Reading a nanobody interface on an Actinacidiphila oxidoreductase

The surface this nanobody covers on its target, an oxidoreductase from Actinacidiphila, spans strands, helices and loops. It includes a patch of aromatic and aliphatic side chains and a stretch rich in arginine and lysine. All structures and outcomes here are model predictions, and none has been checked by experiment.

Target sequence: MTILTPDLRALIESGPLTHLSTVNPDGSPQSTLIWIGLDGDDIVSAHMMLRQKVRNVQREPRVVLTFTAPATPGAMLAPYAFLHAKATVEEGGARDLLTRLGKVYVAPDYEFPLPPGEGYLLRYAVERVGGVGPWAPPM

Starting nanobody: EVQLVESGGGLVQAGGSLRLSCVASGIDLFLDLLAWYRQPPGNERDWVATIFATRIDYADSVKGRFTVSRDNAKNTLYLQMNSLEPEDTATYYCWDDDDRIWGQGTLVTVSS

Predicted complex (target, then binder):
Amino acid sequence: MTILTPDLRALIESGPLTHLSTVNPDGSPQSTLIWIGLDGDDIVSAHMMLRQKVRNVQREPRVVLTFTAPATPGAMLAPYAFLHAKATVEEGGARDLLTRLGKVYVAPDYEFPLPPGEGYLLRYAVERVGGVGPWAPPM
Amino acid sequence: EVQLVESGGGLVQAGGSLRLSCVASGIDLFLDLLAWYRQPPGNERDWVATIFATRIDYADSVKGRFTVSRDNAKNTLYLQMNSLEPEDTATYYCWDDDDRIWGQGTLVTVSS
Repeated sequence: MTILTPDLRALIESGPLTHLSTVNPDGSPQSTLIWIGLDGDDIVSAHMMLRQKVRNVQREPRVVLTFTAPATPGAMLAPYAFLHAKATVEEGGARDLLTRLGKVYVAPDYEFPLPPGEGYLLRYAVERVGGVGPWAPPM
Repeated sequence: EVQLVESGGGLVQAGGSLRLSCVASGIDLFLDLLAWYRQPPGNERDWVATIFATRIDYADSVKGRFTVSRDNAKNTLYLQMNSLEPEDTATYYCWDDDDRIWGQGTLVTVSS
């Protein structure tokens, strides 16, 4: 089943600034800004340091990704997406992903300034999609 | 472990310049949202500037006089302050938005 529609895939590939919501040890939410890409039917992000968001995912894999699409001139609301997902942390692939995403988010010839280390790749298996736009279920 | 250590503060005459440094350990300097704030004596902390990837935003009060930059190799965030005014007197803090961590601050005093 292809939960990521073509319109949603196109939005994800366009380099939207994405909020990742995770759950802290005390049950409170954490929201951080991330870059995302696609790997097949999964969304992926990469992080070079073991930050709280990575530790949160290791403990509680249920997360939400949110991002917006550009507003159409004259529209009252920009389209947006909510993605409910299960996240996992993988070793390997983070450096290659950041190199690729730097070219999407910054510029086609951008060379991402990678620090030492293998980093962490987060993989998001999307379970539900909502929001406003062609990716949202009918009302 | 995340640590933010500011340095470079001091006493400077009005019209002068200073460069502040924030050495940021355990942070993705490019990918994480970082900011400069300042706290004038007896006042609340005021936002100065935010940096995330290639985007930098400044408070209106410092725009054109202050510049944020970073050196990823040294894991250091900089605040170049030019045309300093007595109103710029404050303790300056580096801020990590992801984990909501402050540095210890560095004092800047601008004399008339």

Numbering runs sequentially along each chain, with no antibody scheme. Each change is made in the binder and judged against the running best, initially the starting design.

Variant 1. Can you tell whether A53S, in CDR2, damages the interface? Result: No, it likely benefits binding and becomes the running best. Alanine and serine both rest against target W35. Serine adds a hydroxyl with little bulk, but the unchanged contact does not explain the gain.

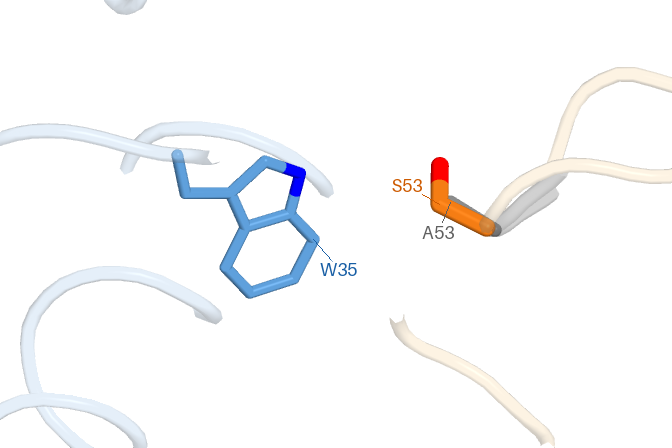
A53S beside target W35, with the old side chain gray, the new one orange and target residues blue. Throughout, dashed lines are the polar contacts of just the one model drawn; the discussion ignores those that don't recur across predictions.

Variant 2. Would you expect D99E, in CDR3, to destabilise the complex? Result: Yes, it is likely much less stable. Aspartate forms a salt bridge with target R51. The longer glutamate keeps it, adds one with target R55 and hydrogen-bonds to the target's Q52 backbone. However, binder D28 loses its hold on target M48 and M49, so the local gains may come at a cost to CDR1.

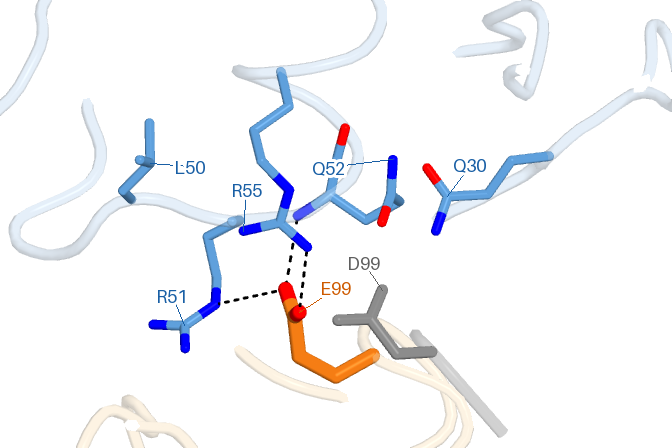
D99E with target R51, Q52 and R55.

Variant 3. Do F30W in CDR1 and F52L in CDR2 together disrupt association? Result: Yes, severely, the model predicts. Binder F30 lies against target W35, Y110 and F112, and binder F52 against target L17 and L33. With one ring enlarged and the other removed, no reliable bound arrangement emerges. Either change could be responsible.

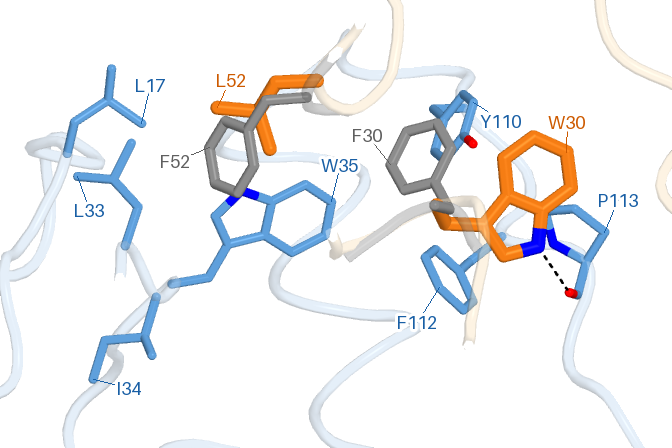
F30W and F52L with target L17, L33, W35, Y110 and F112.

Variant 4. Does D98L, in CDR3, reduce affinity? Result: Yes, predicted affinity falls sharply. Aspartate pairs with target R51 and K53, touches T32 and hydrogen-bonds through its backbone to Q30. With leucine, the model cannot place the binder confidently, plausibly because a hydrocarbon side chain cannot partner those positive charges.

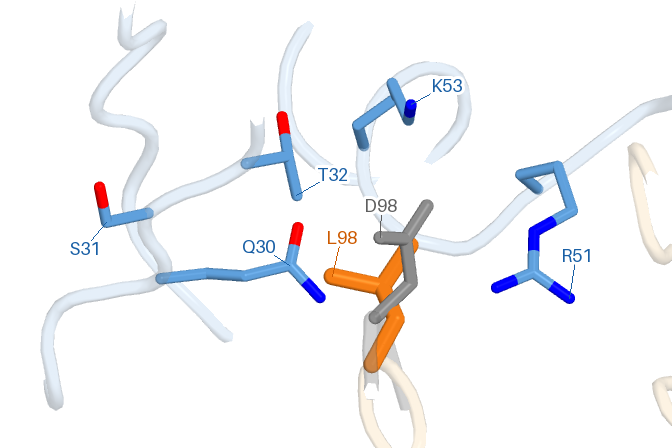
D98L with target Q30, T32, R51 and K53.

Variant 5. Is D96E, in CDR3, harmful or helpful? Result: Very harmful, by prediction. Both acids form a salt bridge with target R51. Binder D98 and D99 gain contacts with target Q52 and R55, respectively, while binder D28 again loses target M48 and M49. The extra methylene may shift how the loops sit, even with the charge preserved.

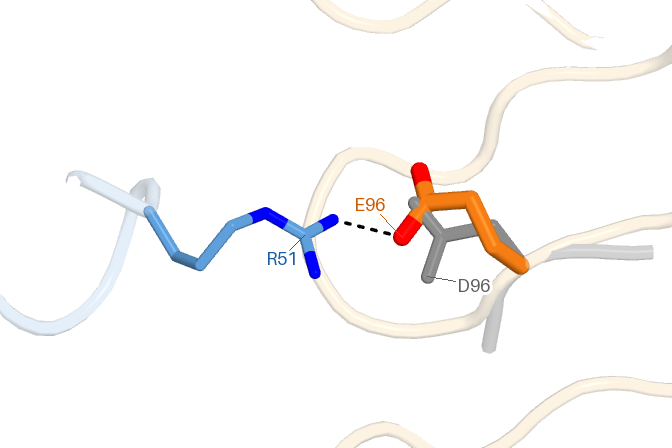
D96E beside target R51.

Variant 6. Would you say that R55Y, in the binder's CDR2, damages the interface? Result: No, binding likely holds, and the running best stands. Arginine only grazes target L17, and tyrosine makes no lasting contact, although framework N72 now touches target P113. This position seems too peripheral to matter much.

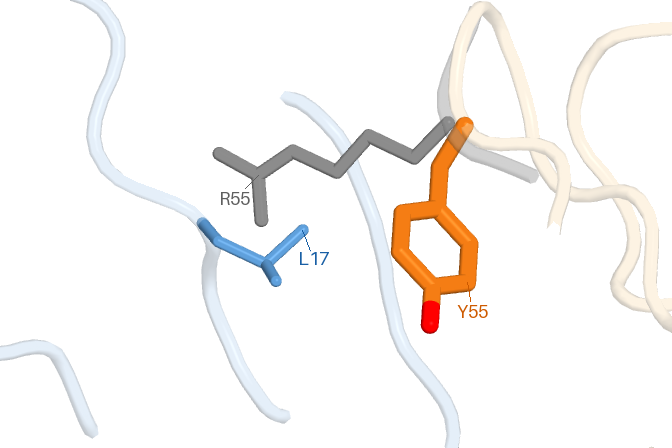
Binder R55Y near target L17.

Variant 7. Would you expect F30V in CDR1, combined with D99E in CDR3, to destabilise the complex? Result: No, it is likely stabilised, and both changes carry forward. Valine trades the ring's contacts with target W35 and Y110 for M48 and P115, keeping F112. Glutamate exchanges target R51 for a salt bridge with R55 and a hydrogen bond to the Q52 backbone. Binder D98 gains hydrogen bonds to target Q30 and Q52, while binder D28 loses target M48. Since D99E alone fares badly, the smaller residue at 30 may permit a fit that suits glutamate.

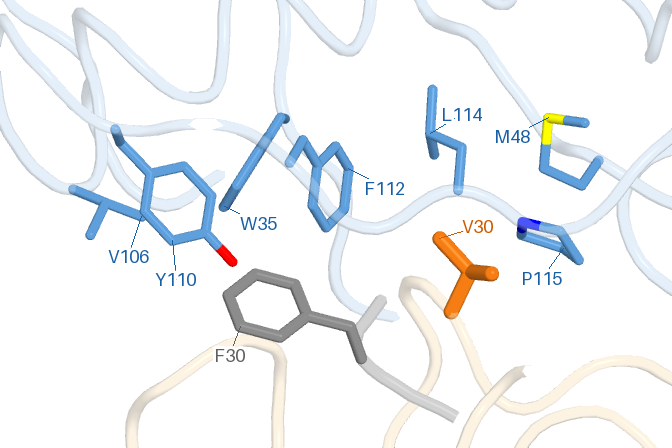
F30V with target W35, M48, Y110, F112 and P115.

Variant 8. Do D28R and L31K, both in CDR1, disrupt association? Result: Yes, the predicted disruption is severe. Binder D28 hydrogen-bonds with target M49 and R51, and binder L31 leans on target W35. After the changes, no dependable pose is found. Positive charge near R51, or lysine in a hydrophobic patch, could be the cause; the pair does not separate them.

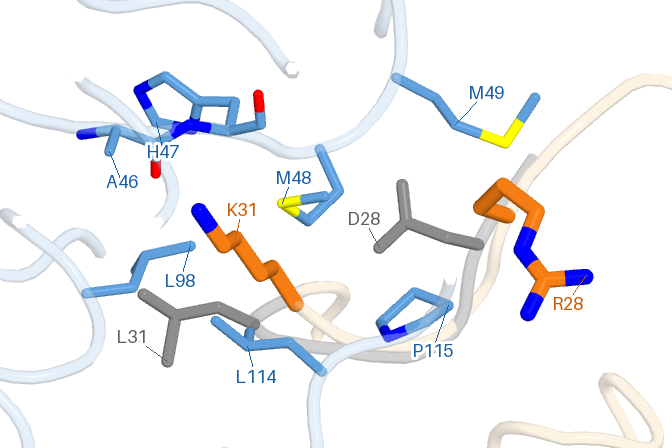
D28R and L31K laid onto the earlier design's pose, with target M48, M49 and L98.

Variant 9. Does S53M, in CDR2, reduce affinity? Result: Yes, it is predicted to. Methionine keeps serine's contact with target W35 and reaches L17, but neighbouring binder F52 loses target L17 and I34. The longer side chain appears to displace existing packing.

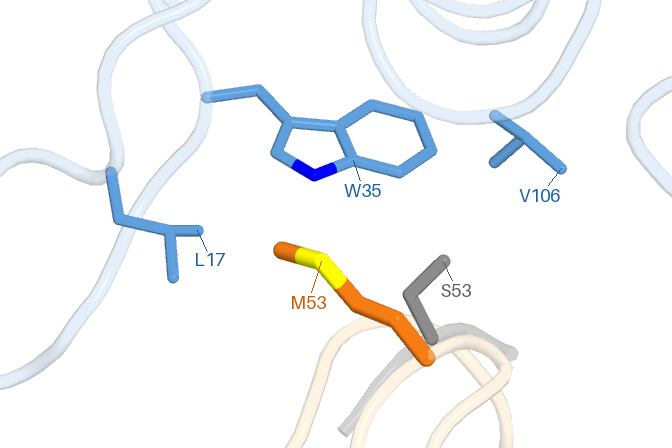
S53M with target L17 and W35.

Variant 10. Is S53Y, at the same position, harmful or helpful? Result: Strongly harmful in the model. Tyrosine extends beyond target W35 to L17 and Y105, while binder F52 loses target I34 and binder T54 loses target V106. Together with methionine, this suggests that bulk here costs the neighbours more than it adds.

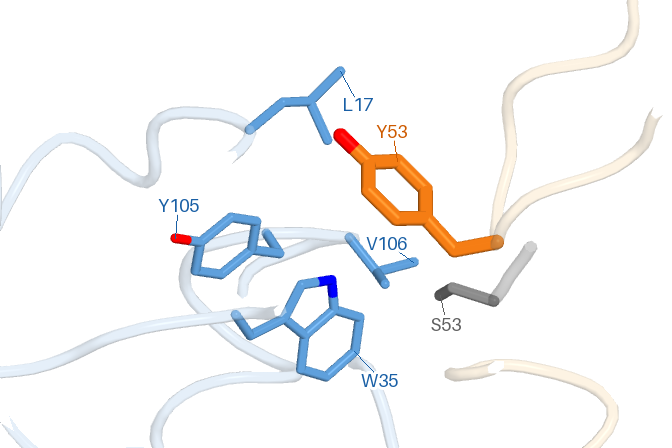
S53Y with target L17, W35, Y105 and V106.

Variant 11. Can you tell whether D98R, in CDR3, damages the interface? Result: Yes, binding likely suffers greatly. In the running best, aspartate forms a salt bridge with target R51 and hydrogen bonds with Q30 and the backbone of Q52 and K53. Arginine leaves the binder without a convincing placement, probably because it brings bulk and positive charge into an already positive site.

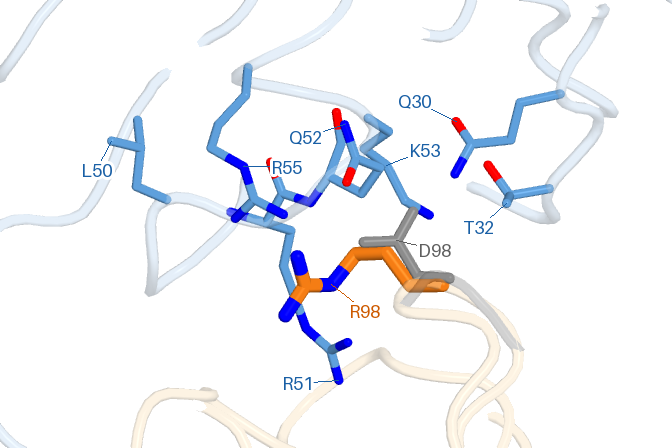
D98R laid onto the earlier design's pose, with target Q30, R51, Q52 and K53.

Variant 12. Would you expect D98Q to destabilise the complex? Result: Yes, likely by a wide margin. Glutamine can hydrogen-bond, but it is longer than aspartate and cannot form the salt bridge with target R51. The pose is again unresolved. All three replacements suggest that this site needs a short, negative side chain.

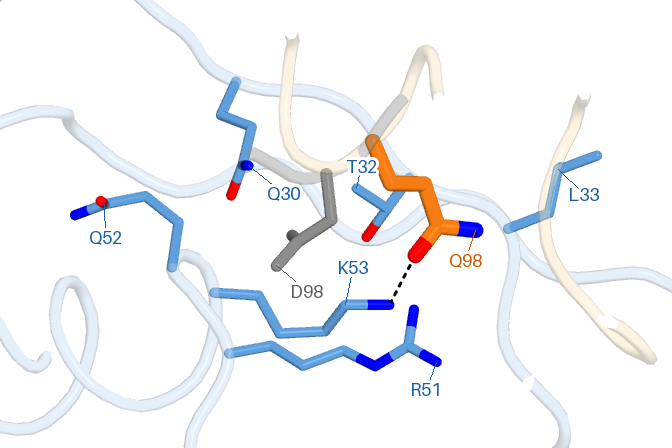
D98Q with target Q30, R51, Q52 and K53.

Variant 13. Does T54V, in CDR2, disrupt association? Result: No, association is predicted to improve, and this becomes the running best. Threonine touches target V106 and Y110, whereas valine touches only V106. Replacing a hydroxyl with a methyl preserves the shape and may better suit this nonpolar neighbour, despite the lost contact.

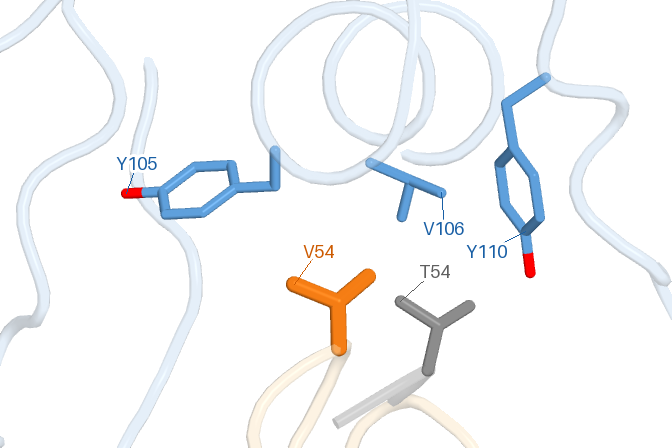
T54V with target V106 and Y110.

Variant 14. Does L31F, in CDR1, reduce affinity? Result: Yes, the computed drop is large. Leucine nestles against target W35, L98 and F112, and phenylalanine trades L98 for I34. Despite small gains elsewhere, binder V30 loses target W35 and binder D98 loses its salt bridge with target R51. The rigid ring may fit poorly enough to disturb both regions.

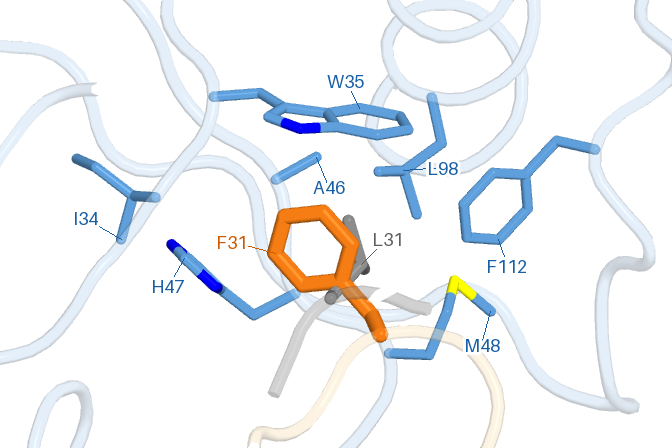
L31F with target I34, W35, L98 and F112.

Variant 15. Is E99D, restoring the original CDR3 residue, harmful or helpful? Result: Harmful, the model predicts. Glutamate reaches target R51, R55 and Q52, while aspartate keeps only R51. Binder D98 regains target T32 and a salt bridge with K53, but loses hydrogen bonds to Q30 and Q52. This isolates a benefit of glutamate in the present design, the opposite of its effect in variant 2.

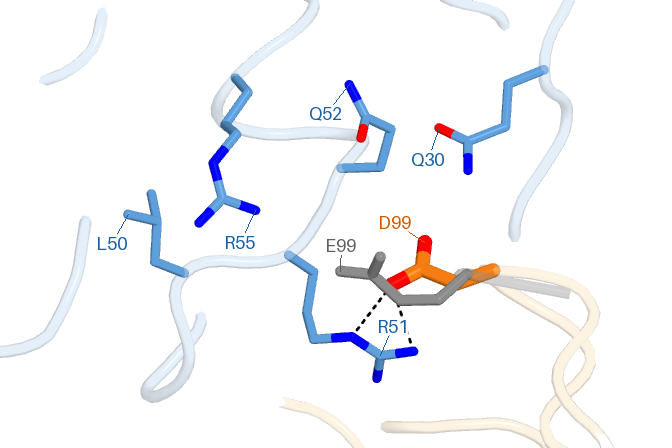
E99D with target R51, Q52 and R55.

Variant 16. Would you say that L31G, in CDR1, damages the interface? Result: Yes, binding likely suffers, though less than with phenylalanine. Glycine gives up target W35 and L98 and only brushes F112. Binder V30 also loses target W35, and binder N72 loses target P113. Leucine seems to fill a space that glycine leaves empty and phenylalanine crowds.

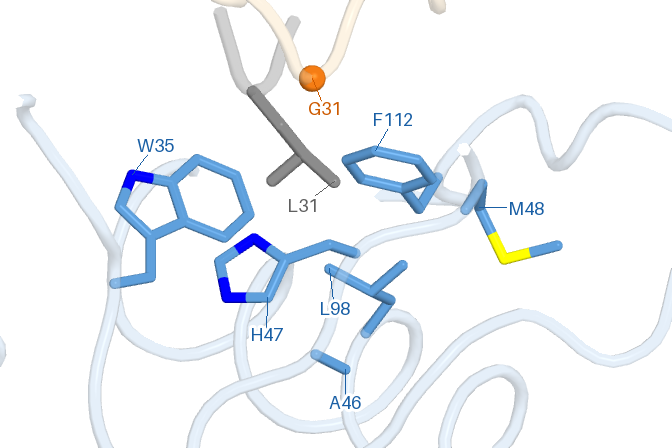
L31G with target W35, L98 and F112.

The overall best is variant 13, carrying F30V, A53S, T54V and D99E. It is predicted to bind far better than the starting design, with a confidently modelled interface.

Final nanobody: EVQLVESGGGLVQAGGSLRLSCVASGIDLVLDLLAWYRQPPGNERDWVATIFSVRIDYADSVKGRFTVSRDNAKNTLYLQMNSLEPEDTATYYCWDDDERIWGQGTLVTVSS

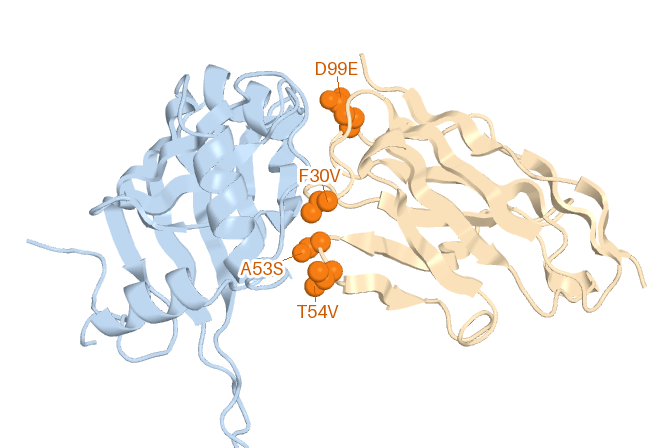
The final complex, with the target pale blue, the binder pale orange and side chains that differ from the start as orange spheres.

The predictions favor acids against the target's basic stretch. Binder D32, D96, D98 and E99 all pair with target R51. Aspartate is preferred at 96 and at 98, where it also hydrogen-bonds with target Q30, Q52 and K53. Glutamate at 99 reaches target R55, but is favored only in designs that also carry V30.

On the hydrophobic patch, they favor a close fit over added bulk. Binder V30 and L31 share target W35 and F112, F52 covers target L17, L33 and I34, and V54 meets target V106. Position 53 suits a small serine, which hydrogen-bonds to target W35 in the final model.

The predictions argue against removing the charge at binder position 98, lengthening the acid at 96, placing large side chains at 53, or replacing L31 with phenylalanine or glycine. The pairs F30W with F52L and D28R with L31K are also disfavored.